# Side-chain changes in an antibody Fv designed against a streptococcal replication initiator

The target was a Streptococcus protein annotated as containing a rolling circle replication initiation N-terminal domain; the sequence used may represent only one domain. Its binding site combined helical surfaces with adjoining loops and presented both charged and nonpolar side chains.

Target sequence: MDNSVMLDYLAVTIKCLAPDDVIEKILILPKDKFVLNEWGINKYQRHYAFSEIKVNFNKDWESKMGVFIELRGQGCRQYEEYMKSNVNNWVTLMKRISECHSNFTRLDIANDIFDDSLSVPLIYSYCKKQKDTMRGAVERLEKLINNKN

Starting Fv: VH: EVQLQESGPSLVKPSQTLSLTCSVTGDLITNELISWIRKFPGNKLEYMGYINPQGRTSYHPSLKSRISITRDTSKNQYYLQLNSVTTEDTATYYCASWLETVWGAGTTVTVSS VL: DIVLTQSPATLSVTPGDSVSLSCRASQSVNAILHWYQQKSHESPRLLIKYADRLASGIPSRFSGSGSGTDFTLSINSVETEDFGMYFCQQERITPYTFGGGTKLEIK

Predicted starting complex, target first:
């Protein structure tokens, strides 16, 4: 298994890509598995859903709100199953997100961090750029890094 | 580290079909988003199109009637086919990985009778 | 199609100078604009992604700024290995397009 870190929650807004591109280029998921619903969360108008994976957006996604990805617990488990096939893992996902204009809203790392001591520092480095919007997650990642020495 | 390498003929006659292969090696990646880009004499770059990880393509509108981008994921190879070429298709052709943000070395194709 | 206009076409400088290269889009590309360097006989190399994100392995003397239609690539204290062609590329709306390039050359 190339991915030794697990997440319990990921919520992030992507401001630089259309919803279809977020699915195919950021999440690296098959767009045709997603079903369009005319409702979303956090006052978005609509979302694409693939079981537990939600991508929320407005018709004018280029506006201030962007494209909102929410992976709750079961969504994270679902995404981890799809990641296993290639160079896609939580670290590379965080790298792809960090390379565009984005805002993390929530990031919960599972307590099951195993022998891969490099994954947590790398995720921390990608999240640190958004310290003001992700202060709690950055602080938790710092604690995990410090406890491992 | 991922490496991309284009291969194919360096000379193609007008009206024929140009066929190029992009081979991906190194840290193994299947289902890449691969782009094809060409550079004309005079340093003009043109984005020709891509194939995404699910096999869907997007093509430049001016090429749509004669371009085909395909792949063989078991071989980690991606293919460009451009039909009915003219001397205006003379260029250096590159493949590029969106995920790794790397380009191949390029292959120069001359279209000449 | 979105046209990217780069200026100047050629920029002659002495190593150690600081320079700025301009890319102007015919319509907004938000921040979905990338900068590439291409030296003679080499493939393009990504410098800046999404207007201002320095790519992995790129020296910190490179930086990018801008959004919407006006973008700038800055090189603080040009080094001899920096001479070559620079291209901007937009990835907001297909067909994706490149600018015509700026040649950075030794004075």
């Amino acid at each position: 298994m190339d991915n030794s870190v697990m997440l319990d929650y990921l919520a992030v807004t992507i401001k630089c890509l259309a919803p279809d591109d977020v699915i195919e280029k950021i999440l690296i998921l098959p767009k045709d598995k997603f079903v369009l619903n005319e409702w979303g969360i956090n006052k978005y108008q609509r979302h694409y859903a693939f079981s537990e994976i939600k991508v929320n957006f407005n018709k004018d996604w280029e506006s201030k709100m962007g494209v909102f990805i929410e992976l709750r617990g079961q969504g994270c488990r679902q995404y981890e199953e799809y990641m296993k096939s290639n160079v896609n893992n939580w670290v590379t996902l965080m790298k792809r997100i960090s390379e565009c204009h984005s805002n993390f809203t929530r990031l919960d790392i599972a307590n099951d961090i195993f022998d891969d001591s490099l994954s947590v520092p790398l995720i921390y480095s990608y999240c640190k750029k958004q310290k003001d919007t992700m202060r709690g997650a950055v602080e938790r990642l710092e604690k995990l890094i410090n406890n491992k020495n | 580290e991922v490496q991309l390498q284009e291969s194919g003929p360096s000379l193609v006659k007008p009206s024929q079909t140009l066929s190029l292969t992009c081979s991906v090696t190194g840290d193994l990646i299947t289902n890449e988003l691969i782009s094809w880009i060409r550079k004309f004499p005079g340093n003009k770059l043109e984005y020709m199109g891509y194939i995404n990880p699910q096999g869907r393509t997007s093509y430049h509108p001016s090429l749509k009637s004669r371009i085909s981008i395909t792949r063989d994921t078991s071989k980690n190879q991606y293919y460009l086919q451009l039909n009915s070429v003219t001397t205006e298709d003379t260029a250096t052709y590159y493949c590029a990985s969106w995920l790794e943000t790397v380009w191949g070395a390029g292959t120069t194709v001359t279209v000449s009778s | 199609d979105i046209v990217l206009t780069q200026s100047p076409a050629t920029l002659s400088v002495t190593p150690g100078d600081s320079v700025s290269l301009s890319c102007r889009a015919s319509q907004s590309v938000n921040a979905i604009l990338h900068w590439y360097q291409q030296k003679s006989h080499e493939s393009p190399r990504l410098l800046i992604k999404y207007a201002d994100r320095l790519a992995s392995g790129i020296p910190s003397r490179f930086s990018g700024s801008g959004s919407g239609t006006d973008f700038t690539l800055s090189i603080n204290s040009v080094e001899t290995e920096d001479f070559g062609m620079y291209f901007c590329q937009q990835e907001r709306i297909t067909p994706y397009t490149f600018g015509g390039g700026t040649k950075l050359e030794i004075k």

Numbering is sequential along each chain. Binder residues carry the prefix VH or VL, and unprefixed residues belong to the target. All structures and changes in binding came from computation, not experiment. Each mutant was built on, and compared with, the running best, initially the starting Fv.

## 1. VH Glu32→Gln

The VH Glu32→Gln mutant was predicted to lose affinity for the target. This CDR-H1 glutamate had made no persistent target contact, yet with the neutral amide the complex could not be modelled reliably. The contacts did not explain the loss, and the change was discarded.

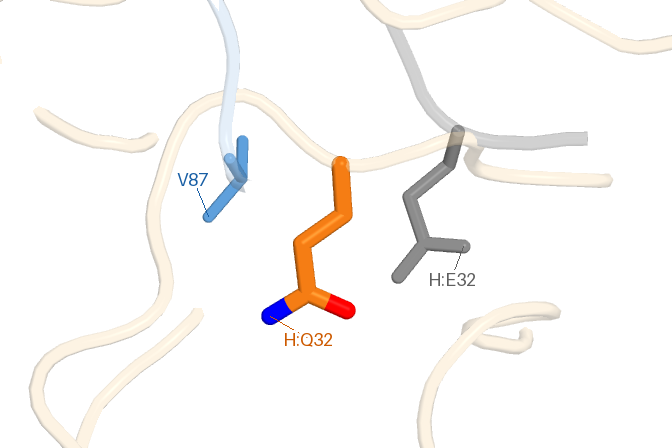
VH Glu32→Gln with target Val87; in all close-ups the old side chain is gray, the new one orange and target residues blue. The close-ups each come from a single predicted structure, whose polar contacts are dashed; only those that persist from model to model count as bonds in the text.

## 2. VL Tyr96→Val

Once VL Tyr96→Val was introduced, the computed interaction weakened. The CDR-L3 tyrosine had hydrogen-bonded to helical Lys25, whereas the mutant gave no dependable binding geometry. Valine is short and has no hydroxyl, so loss of that bond may have contributed. The tyrosine was retained.

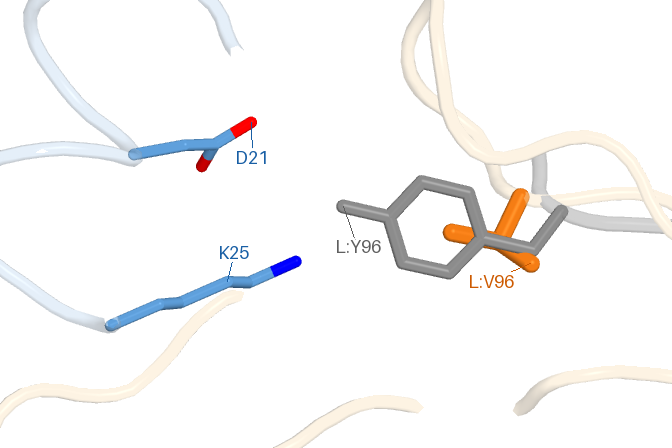
VL Tyr96→Val with target Asp21 and Lys25.

## 3. VL Tyr96→Met

For VL Tyr96→Met, the prediction was worse binding. Methionine is longer and more flexible than valine but is also a poor hydrogen-bond partner for Lys25, and again the Fv could not be placed with confidence. A nonpolar side chain appeared to be an inadequate substitute in the starting Fv, which remained the running best.

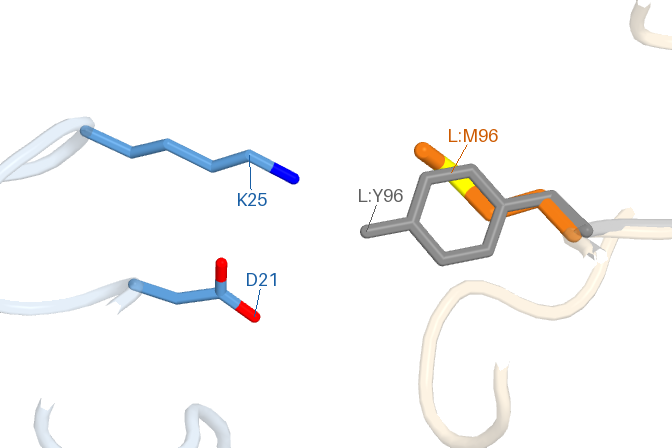
VL Tyr96→Met, overlaid on the earlier design's pose, with target Asp21 and Lys25.

## 4. VH Leu33→Arg

With VH Leu33→Arg, the complex was expected to form less readily. The CDR-H1 leucine had rested against Lys25, and no trustworthy model of the mutant complex emerged. Leucine suits the hydrocarbon stem of a lysine, whereas arginine would plausibly bring bulk and a repelling positive charge. The change was not kept.

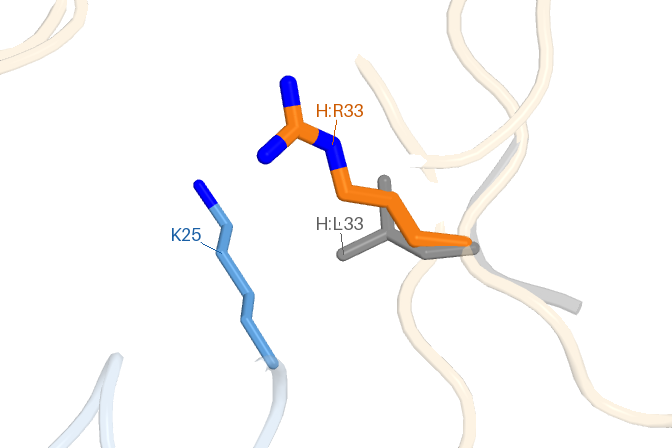
VH Leu33→Arg, overlaid on the earlier design's pose, with target Lys25.

## 5. VL Tyr50→Phe

The VL Tyr50→Phe mutant showed a large gain in predicted affinity. The CDR-L2 tyrosine had lain against Cys16, Glu99 and Cys100, with a backbone hydrogen bond to His101. Phenylalanine preserved these contacts and also reached Leu17, while nearby VL Arg53 gained a hydrogen bond to the Ser98 backbone.

Burying a hydroxyl without a partner is costly, so its removal probably let the ring settle better among the cysteines and leucine. This mutant became the running best.

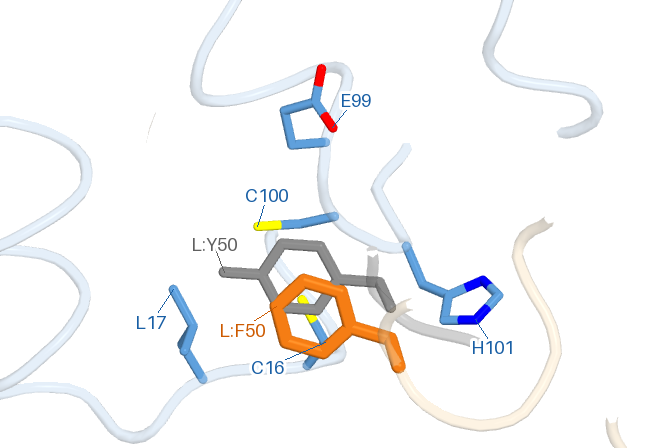
VL Tyr50→Phe with target Cys16, Leu17, Glu99, Cys100 and His101.

## 6. VH Gln54→Leu

After VH Gln54→Leu was introduced, the modelled interaction strengthened. In the running best, this CDR-H2 glutamine had touched Leu29 and hydrogen-bonded to Asn86 and the Ile28 backbone. Leucine gave up those bonds but nestled against Ile28, Leu29, Pro30, Tyr82 and Asn86. VH Tyr50 also came into contact with Lys25.

Covering this mostly hydrophobic patch was apparently worth more than the lost hydrogen bonds. The change was carried forward.

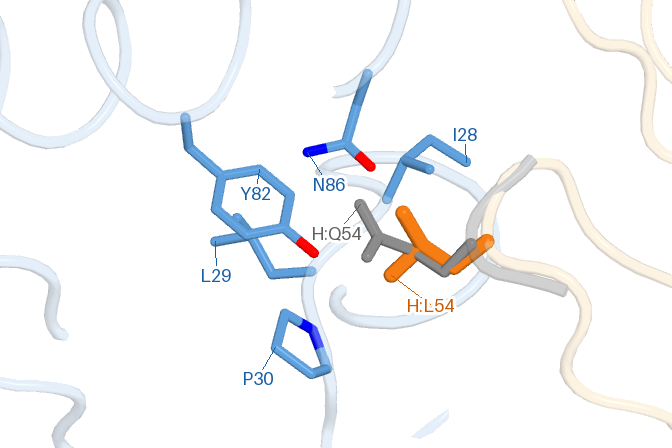
VH Gln54→Leu with target Ile28, Leu29, Pro30, Tyr82 and Asn86.

## 7. VH Leu54→Val

VH Leu54→Val was predicted to be a change for the worse. Of the leucine's partners, valine reached only Ile28. The contact between VH Tyr50 and Lys25 also disappeared, although VH Thr30 gained a hydrogen bond to the Val87 backbone. Hydrophobicity alone thus seemed insufficient without the length to span the patch, and leucine stayed.

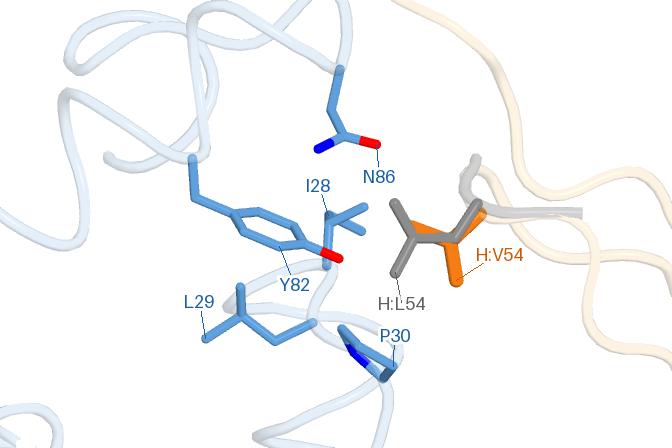
VH Leu54→Val with target Ile28, Leu29, Pro30, Tyr82 and Asn86.

## 8. VL Arg53→Lys

With VL Arg53→Lys, the complex was expected to form about as readily as before. The CDR-L2 arginine had hydrogen-bonded to the Ser98 backbone and leaned on Cys100 and His101. Lysine lost the bond but lay along Glu99, Cys100 and His101. Elsewhere, VH Asn31 gained a hydrogen bond to the Asn86 backbone, and VH Arg56 lost its packing against Glu24. The Ser98 bond appeared dispensable, but the change offered no advantage and was not adopted.

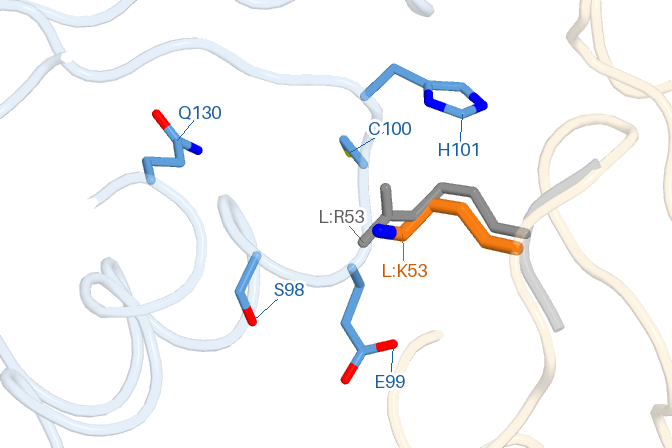
VL Arg53→Lys with target Ser98, Glu99, Cys100, His101 and Gln130.

## 9. VH Thr30→Asn

The VH Thr30→Asn mutant was predicted to keep roughly the affinity of the running best. The CDR-H1 threonine had only grazed Val87 and Thr92, and asparagine made no lasting contact. Little was presumably at stake at this peripheral position, and threonine was kept.

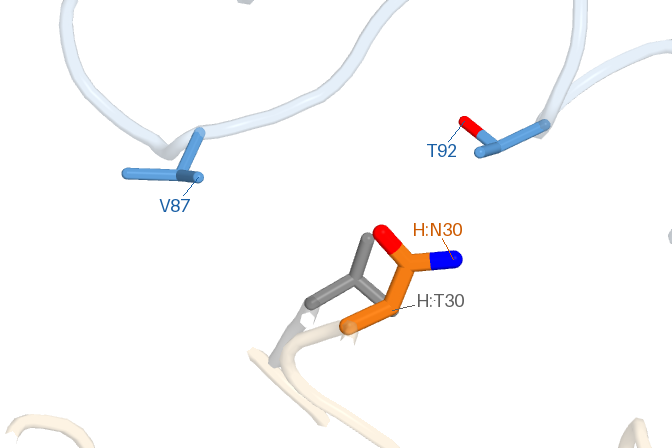
VH Thr30→Asn with target Val87 and Thr92.

## 10. VL Arg53→Tyr

Once VL Arg53→Tyr was introduced, the computed interaction persisted essentially unaltered. Tyrosine maintained the arginine's contacts with the Ser98 backbone, Cys100 and His101, and added packing against Glu99 and a hydrogen bond to Gln130. VL Lys49 gained a hydrogen bond to the Glu99 backbone, while VL Phe50 lost contact with that residue.

Together with the lysine mutant, this suggested that the position accepted different large side chains and did not need a positive charge. Arginine remained.

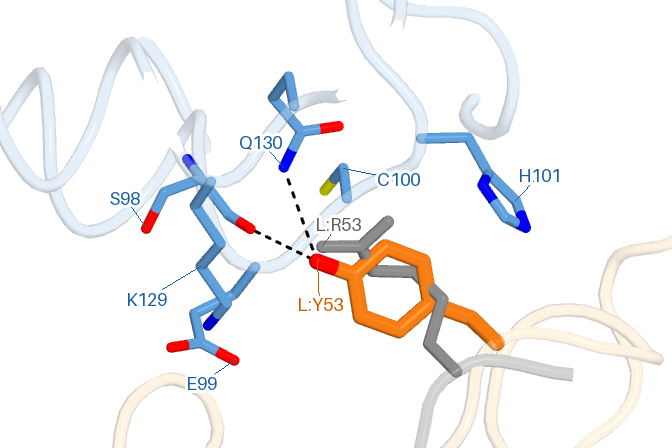
VL Arg53→Tyr with target Ser98, Glu99, Cys100, His101, Lys129 and Gln130.

## 11. VH Pro53→Ile

For VH Pro53→Ile, the computed outcome was weaker binding. The proline had sat against Ile28, whereas the larger isoleucine merely brushed Ile28 and Asn86. Proline restricts the backbone and may have held CDR-H2 in a shape that fitted this loop. The change was dropped.

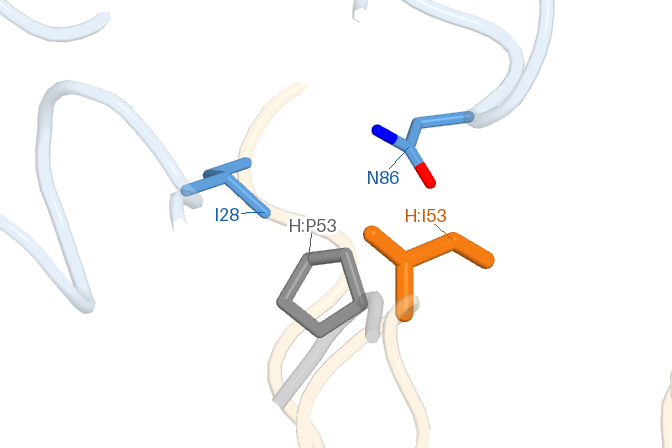
VH Pro53→Ile with target Ile28 and Asn86.

## 12. VH Glu100→Asp

Following VH Glu100→Asp, the complex was predicted to form about as readily. Both acids at this CDR-H3 position made a salt bridge with helical Lys95, although VH Arg56 lost its packing against Glu24 in the mutant. The flexible lysine could probably accommodate the shorter side chain. The running best was unchanged.

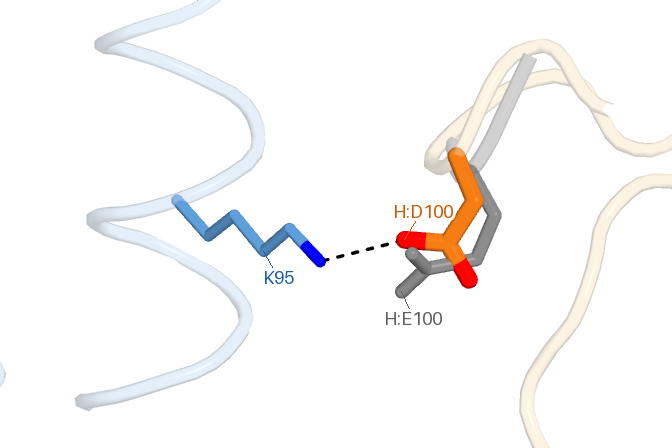
VH Glu100→Asp with target Lys95.

## 13. VL Ile32→Ala

The VL Ile32→Ala mutant was predicted to gain affinity. The CDR-L1 isoleucine had pressed against Cys16, which alanine scarcely reached. Elsewhere, VL Glu91 met Leu17, VH Ile29 met Thr92, and VH Asn52 hydrogen-bonded to Glu24. Meanwhile, Glu62 lost its contact with VL Asn30 and its salt bridge with VL Arg92.

Because both chains gained contacts, removing the branched side chain may have allowed the whole Fv to seat more favorably. This mutant became the running best.

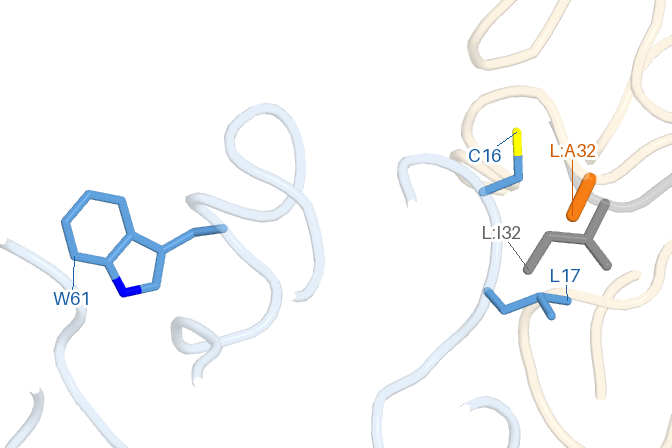
VL Ile32→Ala with target Cys16, Leu17 and Trp61.

## 14. VL Tyr96→Asp

After VL Tyr96→Asp was introduced, the modelled interaction remained about as strong. The tyrosine had by now been hydrogen-bonding to both Asp21 and Lys25 and lying against the lysine. Aspartate held no stable target contact, and VH Thr30 lost touch with Thr92.

The contacts did not explain why aspartate was tolerated when valine and methionine had not been. Its charge might suit the vicinity of Lys25, or the intervening changes might have made the tyrosine less important. The change was not adopted.

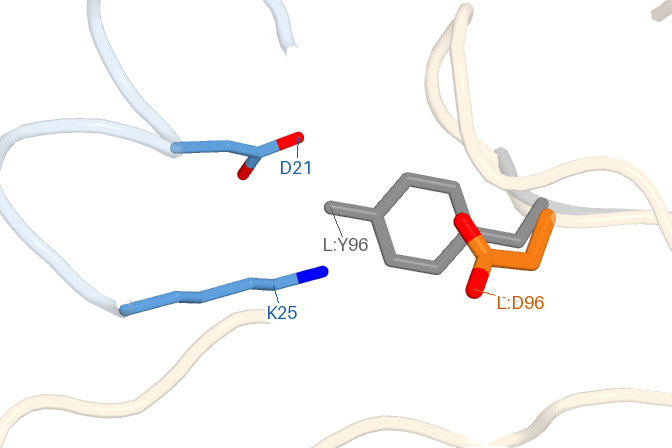
VL Tyr96→Asp with target Asp21 and Lys25.

## Final design

The best design overall combined VL Tyr50→Phe, VH Gln54→Leu and VL Ile32→Ala. Its interface was modelled with confidence, and its predicted binding was far better than that of the starting Fv.

Final Fv: VH: EVQLQESGPSLVKPSQTLSLTCSVTGDLITNELISWIRKFPGNKLEYMGYINPLGRTSYHPSLKSRISITRDTSKNQYYLQLNSVTTEDTATYYCASWLETVWGAGTTVTVSS VL: DIVLTQSPATLSVTPGDSVSLSCRASQSVNAALHWYQQKSHESPRLLIKFADRLASGIPSRFSGSGSGTDFTLSINSVETEDFGMYFCQQERITPYTFGGGTKLEIK

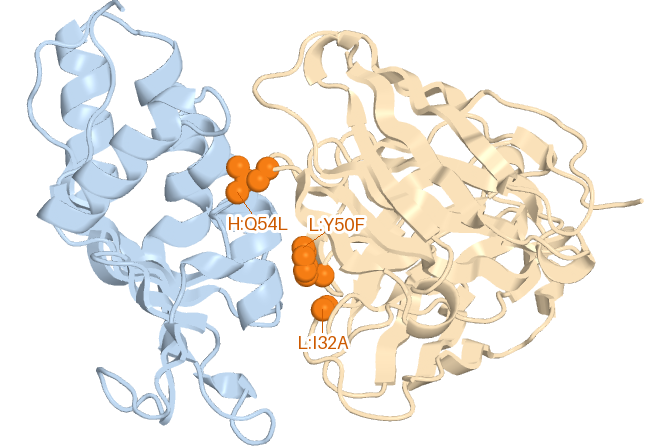
The final complex, with the target in pale blue, the Fv in pale orange and side chains differing from the start as orange spheres.

## Preferences of the target

The predictions favored hydrophobic side chains of suitable shape at two patches: phenylalanine at VL 50 against Cys16, Leu17 and Cys100, and leucine at VH 54 across Ile28, Leu29, Pro30 and Tyr82. They also favored proline at VH 53 and a small residue at VL 32.

Between the patches, Lys25 was surrounded by VH Leu33, VH Tyr50, VH Trp98, VL Glu91 and VL Tyr96. Salt bridges joined VH Arg56 to Glu24 and Asp32, VL Lys49 to Glu99, and VH Glu100 to Lys95, although their individual importance was not established. VL 53, VH 30 and the length of the acid at VH 100 allowed some latitude.

The predictions disfavored a hydroxyl on the VL 50 ring, a short or polar residue at VH 54, isoleucine at VH 53 or VL 32 and, at least in the starting Fv, arginine at VH 33, glutamine at VH 32, and valine or methionine at VL 96.